The starting design is a 64-residue minibinder that lays one of its strands alongside a strand of its target, a beta-lactamase superfamily domain-containing protein from Clostridiaceae. Nothing here is measured: all structures and outcomes are computed predictions.

Target sequence: MKKEKGKKVSFVTDTRPNKALEDFSLNSHILYCEGTYGDDIDIDKAVKNKHMTFREAANFALNGRVKKLVLTHLGTALINPDEYLHNATEVFQNTVIGEDRLYINLNFSD

Starting binder sequence: MRVYNASFDFEDDDDNRRRRRARVTLTEYGFGLELPDDFEFNDDLLRRAIRAAMRAWRRARRAQ

In silico complex, binder last:
């Protein structure tokens, strides 16, 4: 076996989910996706502020057929993100809360 | 949609100083890495690869 299976890693932050991003992330081994809001009740805030809830990120990962979702870019008000992890895992089981060491700030307005 | 692609090298082991080749893809929607098939997902190695990718992206963008 010498098939070049390459490992794809995708990073999606500071955005709403959309089809182009799903296609960009398609078949990623790991998707690092923002999860600014843990609670589904914050959906209106997520839309207004151009962010995602945990459930939205999980649906995004599912549609992109990724292998693993790592939730990043957690909102500062989200004291205990593990409290809301189930909102993601019930949609996409292979979801974990990301570590601070792997923070990436994507700024395309540079 | 504008797409920027670049190949870059990074060291995958401090002790061995092995150089690995990867590709970075940037769009206005996202950031992606294509890593070697045998890449071990290790926080330090992935962070090193990401840093190298970000440097490659900044160089490519300034050349625009």

On the binder's third strand, F31, L33 and L35 form backbone hydrogen bonds with target F11, V9 and K7. Binder F41 reaches from a loop to target K7, V9, H29 and I30, while the binder's helix rests against target Y32, F11 and F108, among others. Below, target residues are always labelled as such, and the rest belong to the binder. The parent is the best design so far.

## Mutant 1

If we swap in D37E+F39W, does the binder hold the target any differently?

Prediction: Not really, and the parent stays. Loop residue 39 hydrogen-bonds to target K7 through its backbone, which either ring allows, and E37 only grazes the target, as D37 does. The binder shifts, trading some contacts for others.

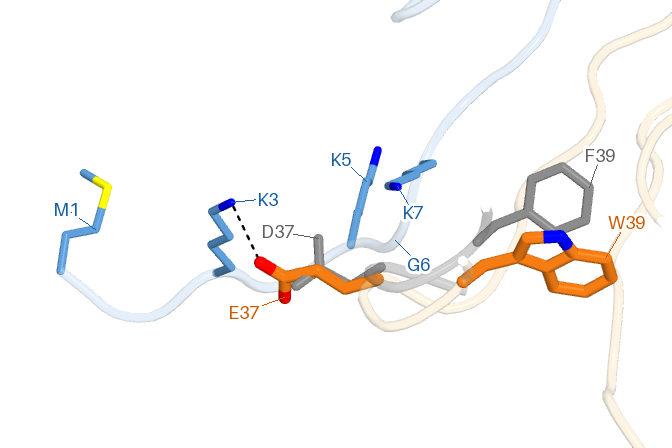
D37E+F39W near target K3, K5, G6 and K7, with old side chains gray, new ones orange and target residues blue. The close-ups each come from a single predicted structure, whose polar contacts are dashed; the text counts only contacts that most of the models share.

## Mutant 2

What would you expect from G30Y+P36Q+F41D?

Prediction: Expect far weaker binding, with no reliable placement on the target. G30 and P36 make little contact in the parent, but F41 lies against target V9 and I30. A charge beside those nonpolar residues may be costly, as may a bulky tyrosine replacing glycine.

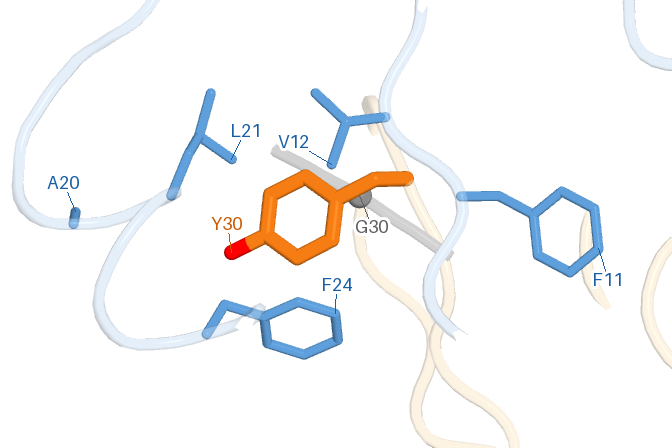
G30Y with target F11, V12, A20, L21 and F24.

## Mutant 3

Could E40Q+F41L+R61Q give the binder a tighter hold?

Prediction: No, the hold stays similar, and the parent is kept. In a shifted pose, L41 still meets target K7 and I30, suggesting that a smaller nonpolar side chain can serve here. Q61 gives up arginine's contacts with target F108 and D110 at no evident net cost.

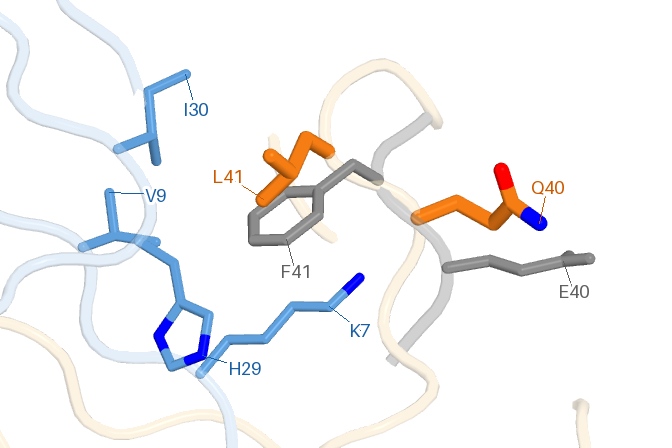
F41L and E40Q with target K7, V9, H29 and I30.

## Mutant 4

Does swapping in E28I+F31R+L46K change the binder's hold?

Prediction: Yes, it holds far less well, and no dependable pose emerges. In the parent, F31 nestles against target F11 and L106, and helix residue L46 against target Y32. Both become positively charged, probably a poor match for this water-avoiding surface.

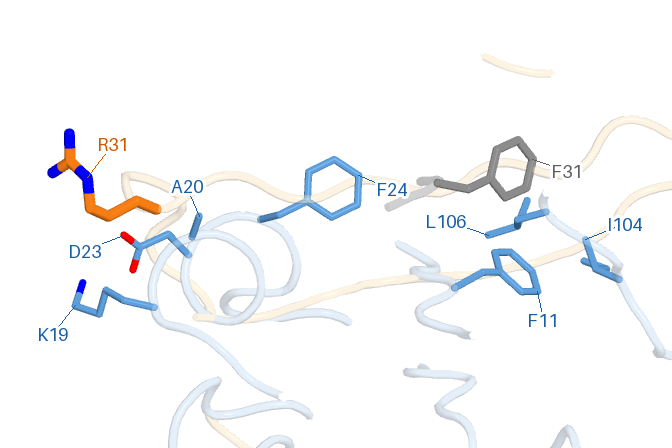
F31R, laid onto the parent's pose, with target F11, F24, I104 and L106.

## Mutant 5

What would you expect if F31K+F39H were applied?

Prediction: Expect much weaker binding, again without a trustworthy pose. Another charge replaces the ring beside target F11, which points toward a need for nonpolar bulk at position 31. F39H may share the blame.

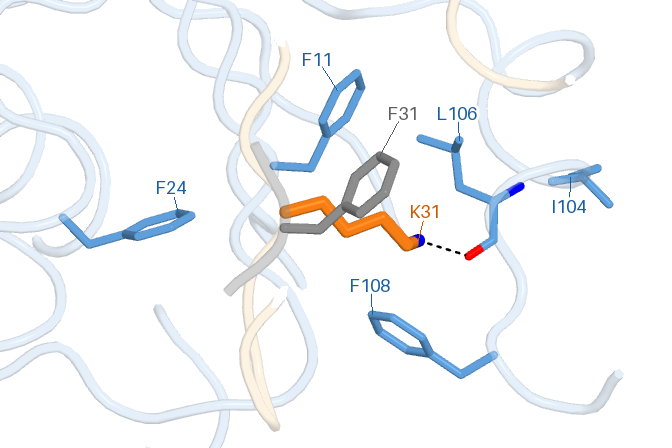
F31K with target F11, F24, I104, L106 and F108.

## Mutant 6

Could E34A+F39H+D43G tighten the hold?

Prediction: No, a looser hold. The binder shifts, and H39 lacks the backbone hydrogen bond from F39 to target K7. Position 43 has no lasting target contact, but glycine there may destabilize the helix.

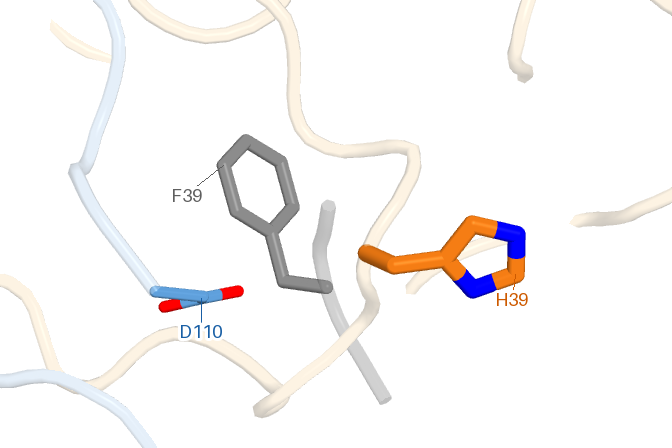
F39H and target D110, with the parent laid onto the mutant's pose.

## Mutant 7

If we swap in G32N+L33I+E40R, does the binder hold on any differently?

Prediction: Yes, it holds on better, and this becomes the parent. Where G32 only skims the target from the third strand, N32 lies against target K8 and F24 and hydrogen-bonds to target S10 and the backbone of target F24. I33 keeps the strand pairing and R40 stays peripheral. Asparagine's amide, both a donor and an acceptor, is the likeliest contributor, though the pose also moves.

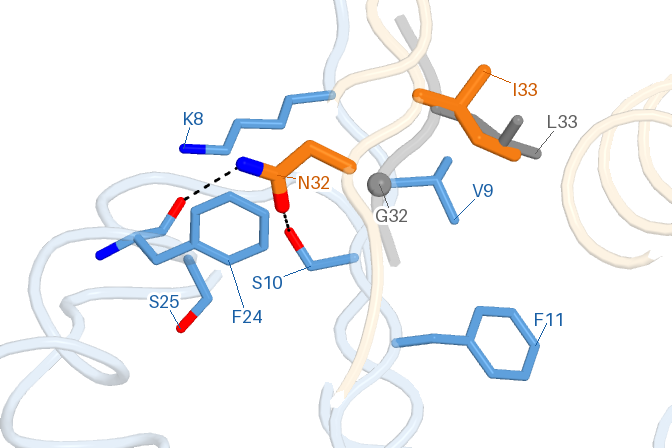
G32N and L33I with target K8, V9, S10, F11 and F24.

## Mutant 8

What would you expect from Y29N+E34L+L45E?

Prediction: Expect roughly unchanged binding, so the parent stays. Loop residue N29 exchanges tyrosine's contact with target L21 for a hydrogen bond to the backbone of target D14, and L34 meets target G6 and K8. Meanwhile, N32 touches target S10 without hydrogen-bonding to it. Gains and losses may cancel.

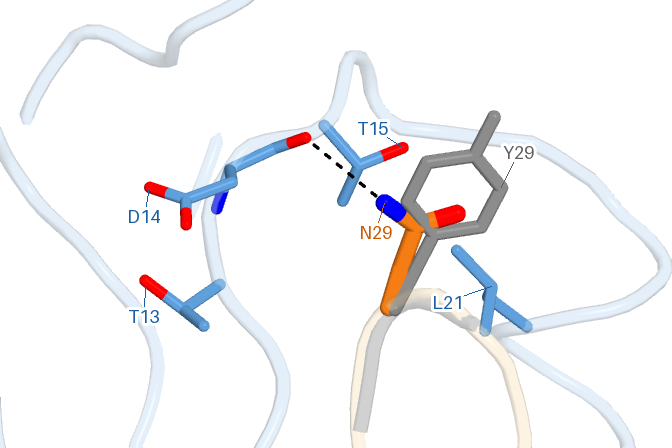
Y29N with target T13, D14, T15 and L21.

## Mutant 9

Could N32H+L35I+F41R give a tighter hold?

Prediction: No, a looser one. I35 preserves the strand pairing, but H32 loses the hydrogen bond to target S10, and R41 leaves the patch around target V9 and I30. The shifted binder also brings R40 near target K7, where like charges may repel.

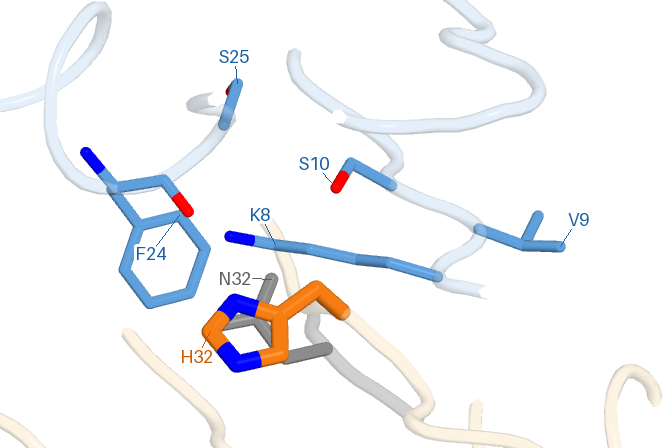
N32H with target K8, V9, S10, F24 and S25.

## Mutant 10

Does swapping in Y29A+M54Q alter the hold?

Prediction: Yes, it weakens. A29 keeps tyrosine's partners, albeit with less surface to offer. On the helix, M54 presses against target F11 and L106, whereas polar Q54 hardly reaches the target. Losing that nonpolar contact is a plausible cause.

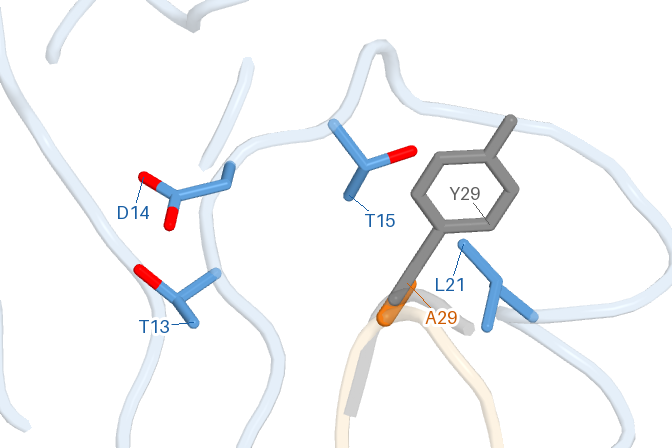
Y29A with target T13, D14, T15 and L21.

## Mutant 11

What would you expect if T25E+T27V+Y29N were applied?

Prediction: Expect stronger binding, making this the new parent. Second-strand positions 25 and 27 stay against target F24, whose ring may prefer valine to the more polar threonine. N29 again hydrogen-bonds to the backbone of target D14. Since Y29N brings no net gain in mutant 8, the accompanying swaps seem to matter.

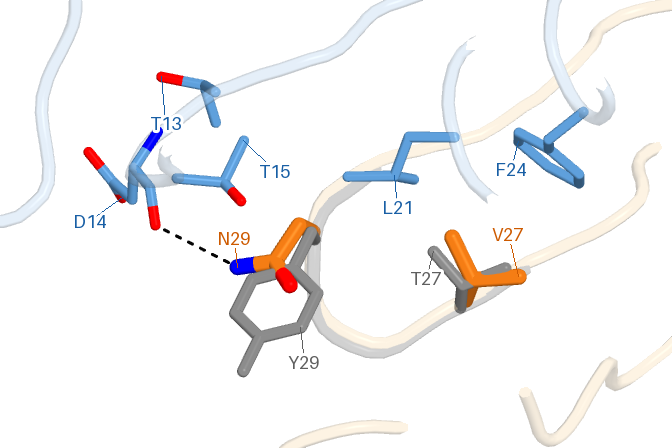
Y29N and T27V with target T13, D14, T15, L21 and F24.

## Mutant 12

Could D13E+R19P+E34L tighten the hold?

Prediction: No, it stays similar, and the parent is retained. Loop positions 13 and 19 have no lasting target contact before or after. L34 gains a contact with target K8, as in mutant 8, again without apparent benefit.

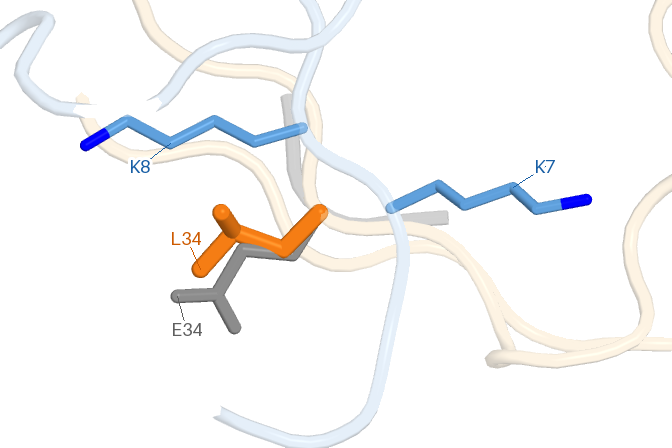
E34L with target K7 and K8.

## Mutant 13

If we swap in L35Y+R51Q, does the hold change?

Prediction: Yes, it loosens. Y35 keeps the backbone hydrogen bond to target K7 but loses leucine's close fit against that residue, while Q51 settles against target N105. The large ring may suit this strand position poorly, though neither swap is tested alone.

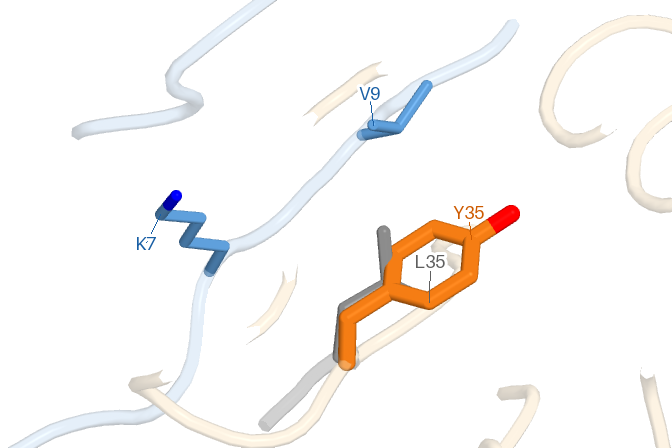
L35Y with target K7 and V9.

## Mutant 14

What would you expect from D37P+A52R?

Prediction: Expect stronger binding, and both swaps carry forward. D37's backbone hydrogen bond to target K7 gives way to P37 lying against target E4, K5 and G6. Proline's rigid ring may steady the binder's loop against this target loop. R52 has no lasting target contact, so any contribution from it is probably indirect.

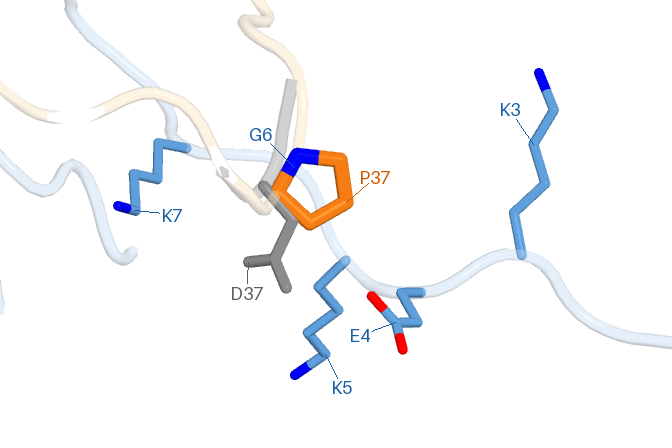
D37P with target K3, E4, K5, G6 and K7.

## Mutant 15

Could M1Y+N32F+R51V give a tighter hold?

Prediction: No, a far looser hold. F32 touches target K8, S10 and F24, but its ring cannot make asparagine's hydrogen bonds. Y1 also loses methionine's contacts with target L21 and F24. These losses probably outweigh V51's new contact with target L106.

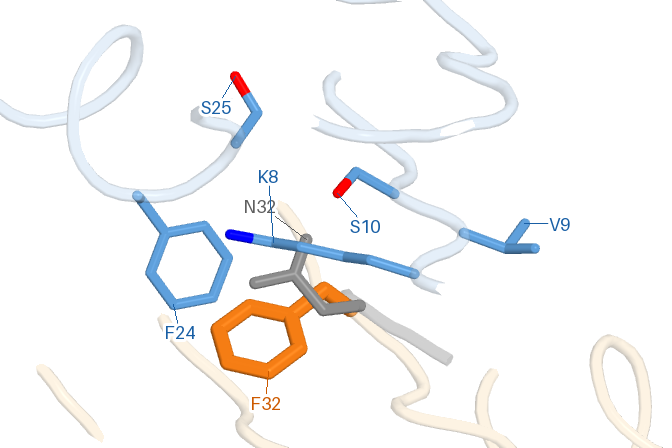
N32F with target K8, V9, S10, F24 and S25.

## Mutant 16

Does the binder hold on any differently with N32S+E34R+F41Y?

Prediction: Yes, it holds less well. The shorter S32 still hydrogen-bonds to target S10 but misses the backbone of target F24. R34 puts a positive charge beside target K8, and Y41 abandons the patch around target V9 and I30 for target F108. Any of these could hurt.

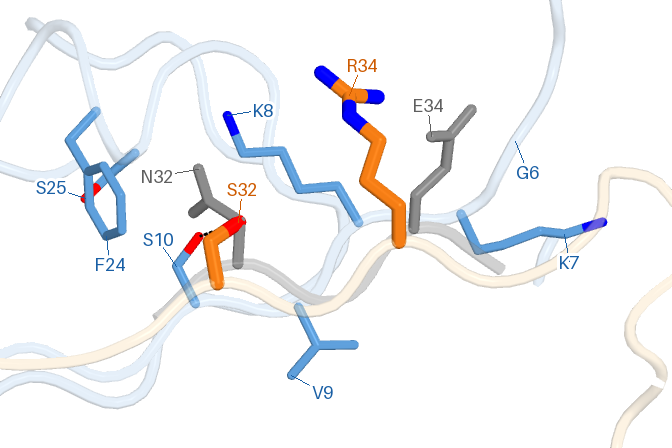
N32S and E34R with target K7, K8, S10 and F24.

## Mutant 17

What would you expect if F8I+G30A+I50T were applied?

Prediction: Expect weaker binding. A30 gains contacts with target V12 and F24, and T50 meets target F11 and L106 instead of target Y32, so the contacts offer no clear explanation. Alanine may crowd the strand, threonine may be too polar, or F8I may disturb the binder's own fold.

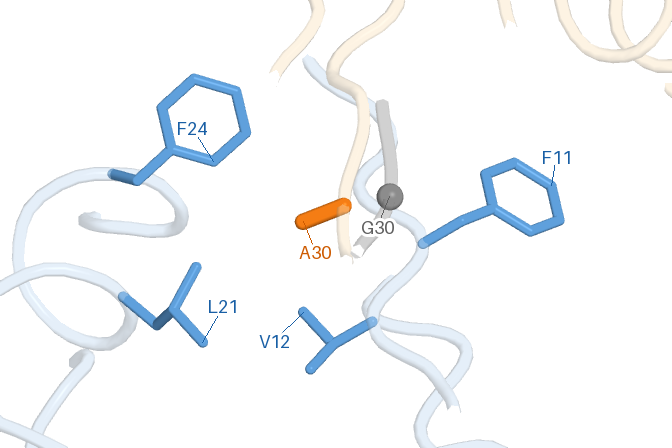
G30A with target F11, V12, L21 and F24.

## Mutant 18

Could D13E+L26A tighten the hold?

Prediction: No, it loosens. Neither position has a lasting target contact in parent or mutant, so contacts do not explain this. D13E appears tolerated in mutant 12, suggesting that L26 may support the binder's fold.

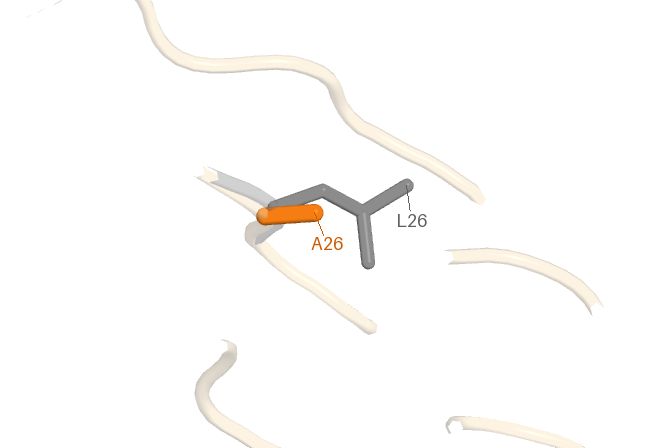
L26A, with no target residue close enough to be drawn.

## What this target wants

The best design is mutant 14, which carries T25E+T27V+Y29N+G32N+L33I+D37P+E40R+A52R and is predicted to bind far better than the start.

Final binder sequence: MRVYNASFDFEDDDDNRRRRRARVELVENGFNIELPPDFRFNDDLLRRAIRRAMRAWRRARRAQ

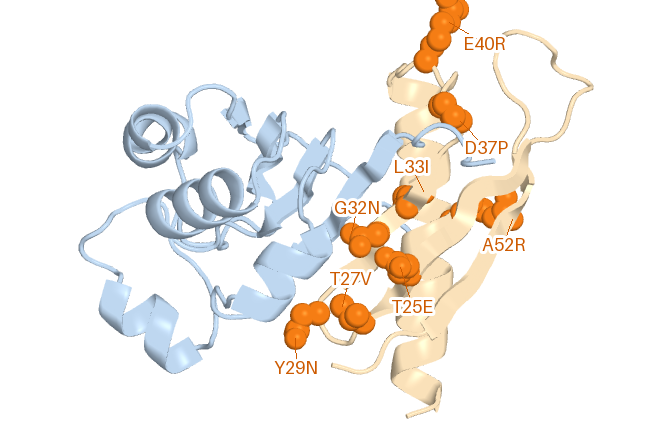
The final complex, with the target pale blue, the binder pale orange and side chains that differ from the start as orange spheres.

The predictions favor a binder whose backbone at positions 29, 31, 33 and 35 pairs with target T13, F11, V9 and K7. Side-chain preferences remain inferences, because every mutant combines swaps. Asparagine looks best at 32, where it reaches both target S10 and the backbone of target F24. Asparagine also fits at 29 beside target D14, as does proline at 37 against the loop around target K5.

Around that strand, the predictions favor nonpolar side chains: F31 and M54 on target F11, M1 and V27 on target F24, I50 on target Y32, and phenylalanine or leucine at 41 by target I30. They argue against charges at 31 or 41, rings at 32 or 35, and positive charge at 34 beside target K8. They also favor keeping G30 and L26, even though these make little direct contact.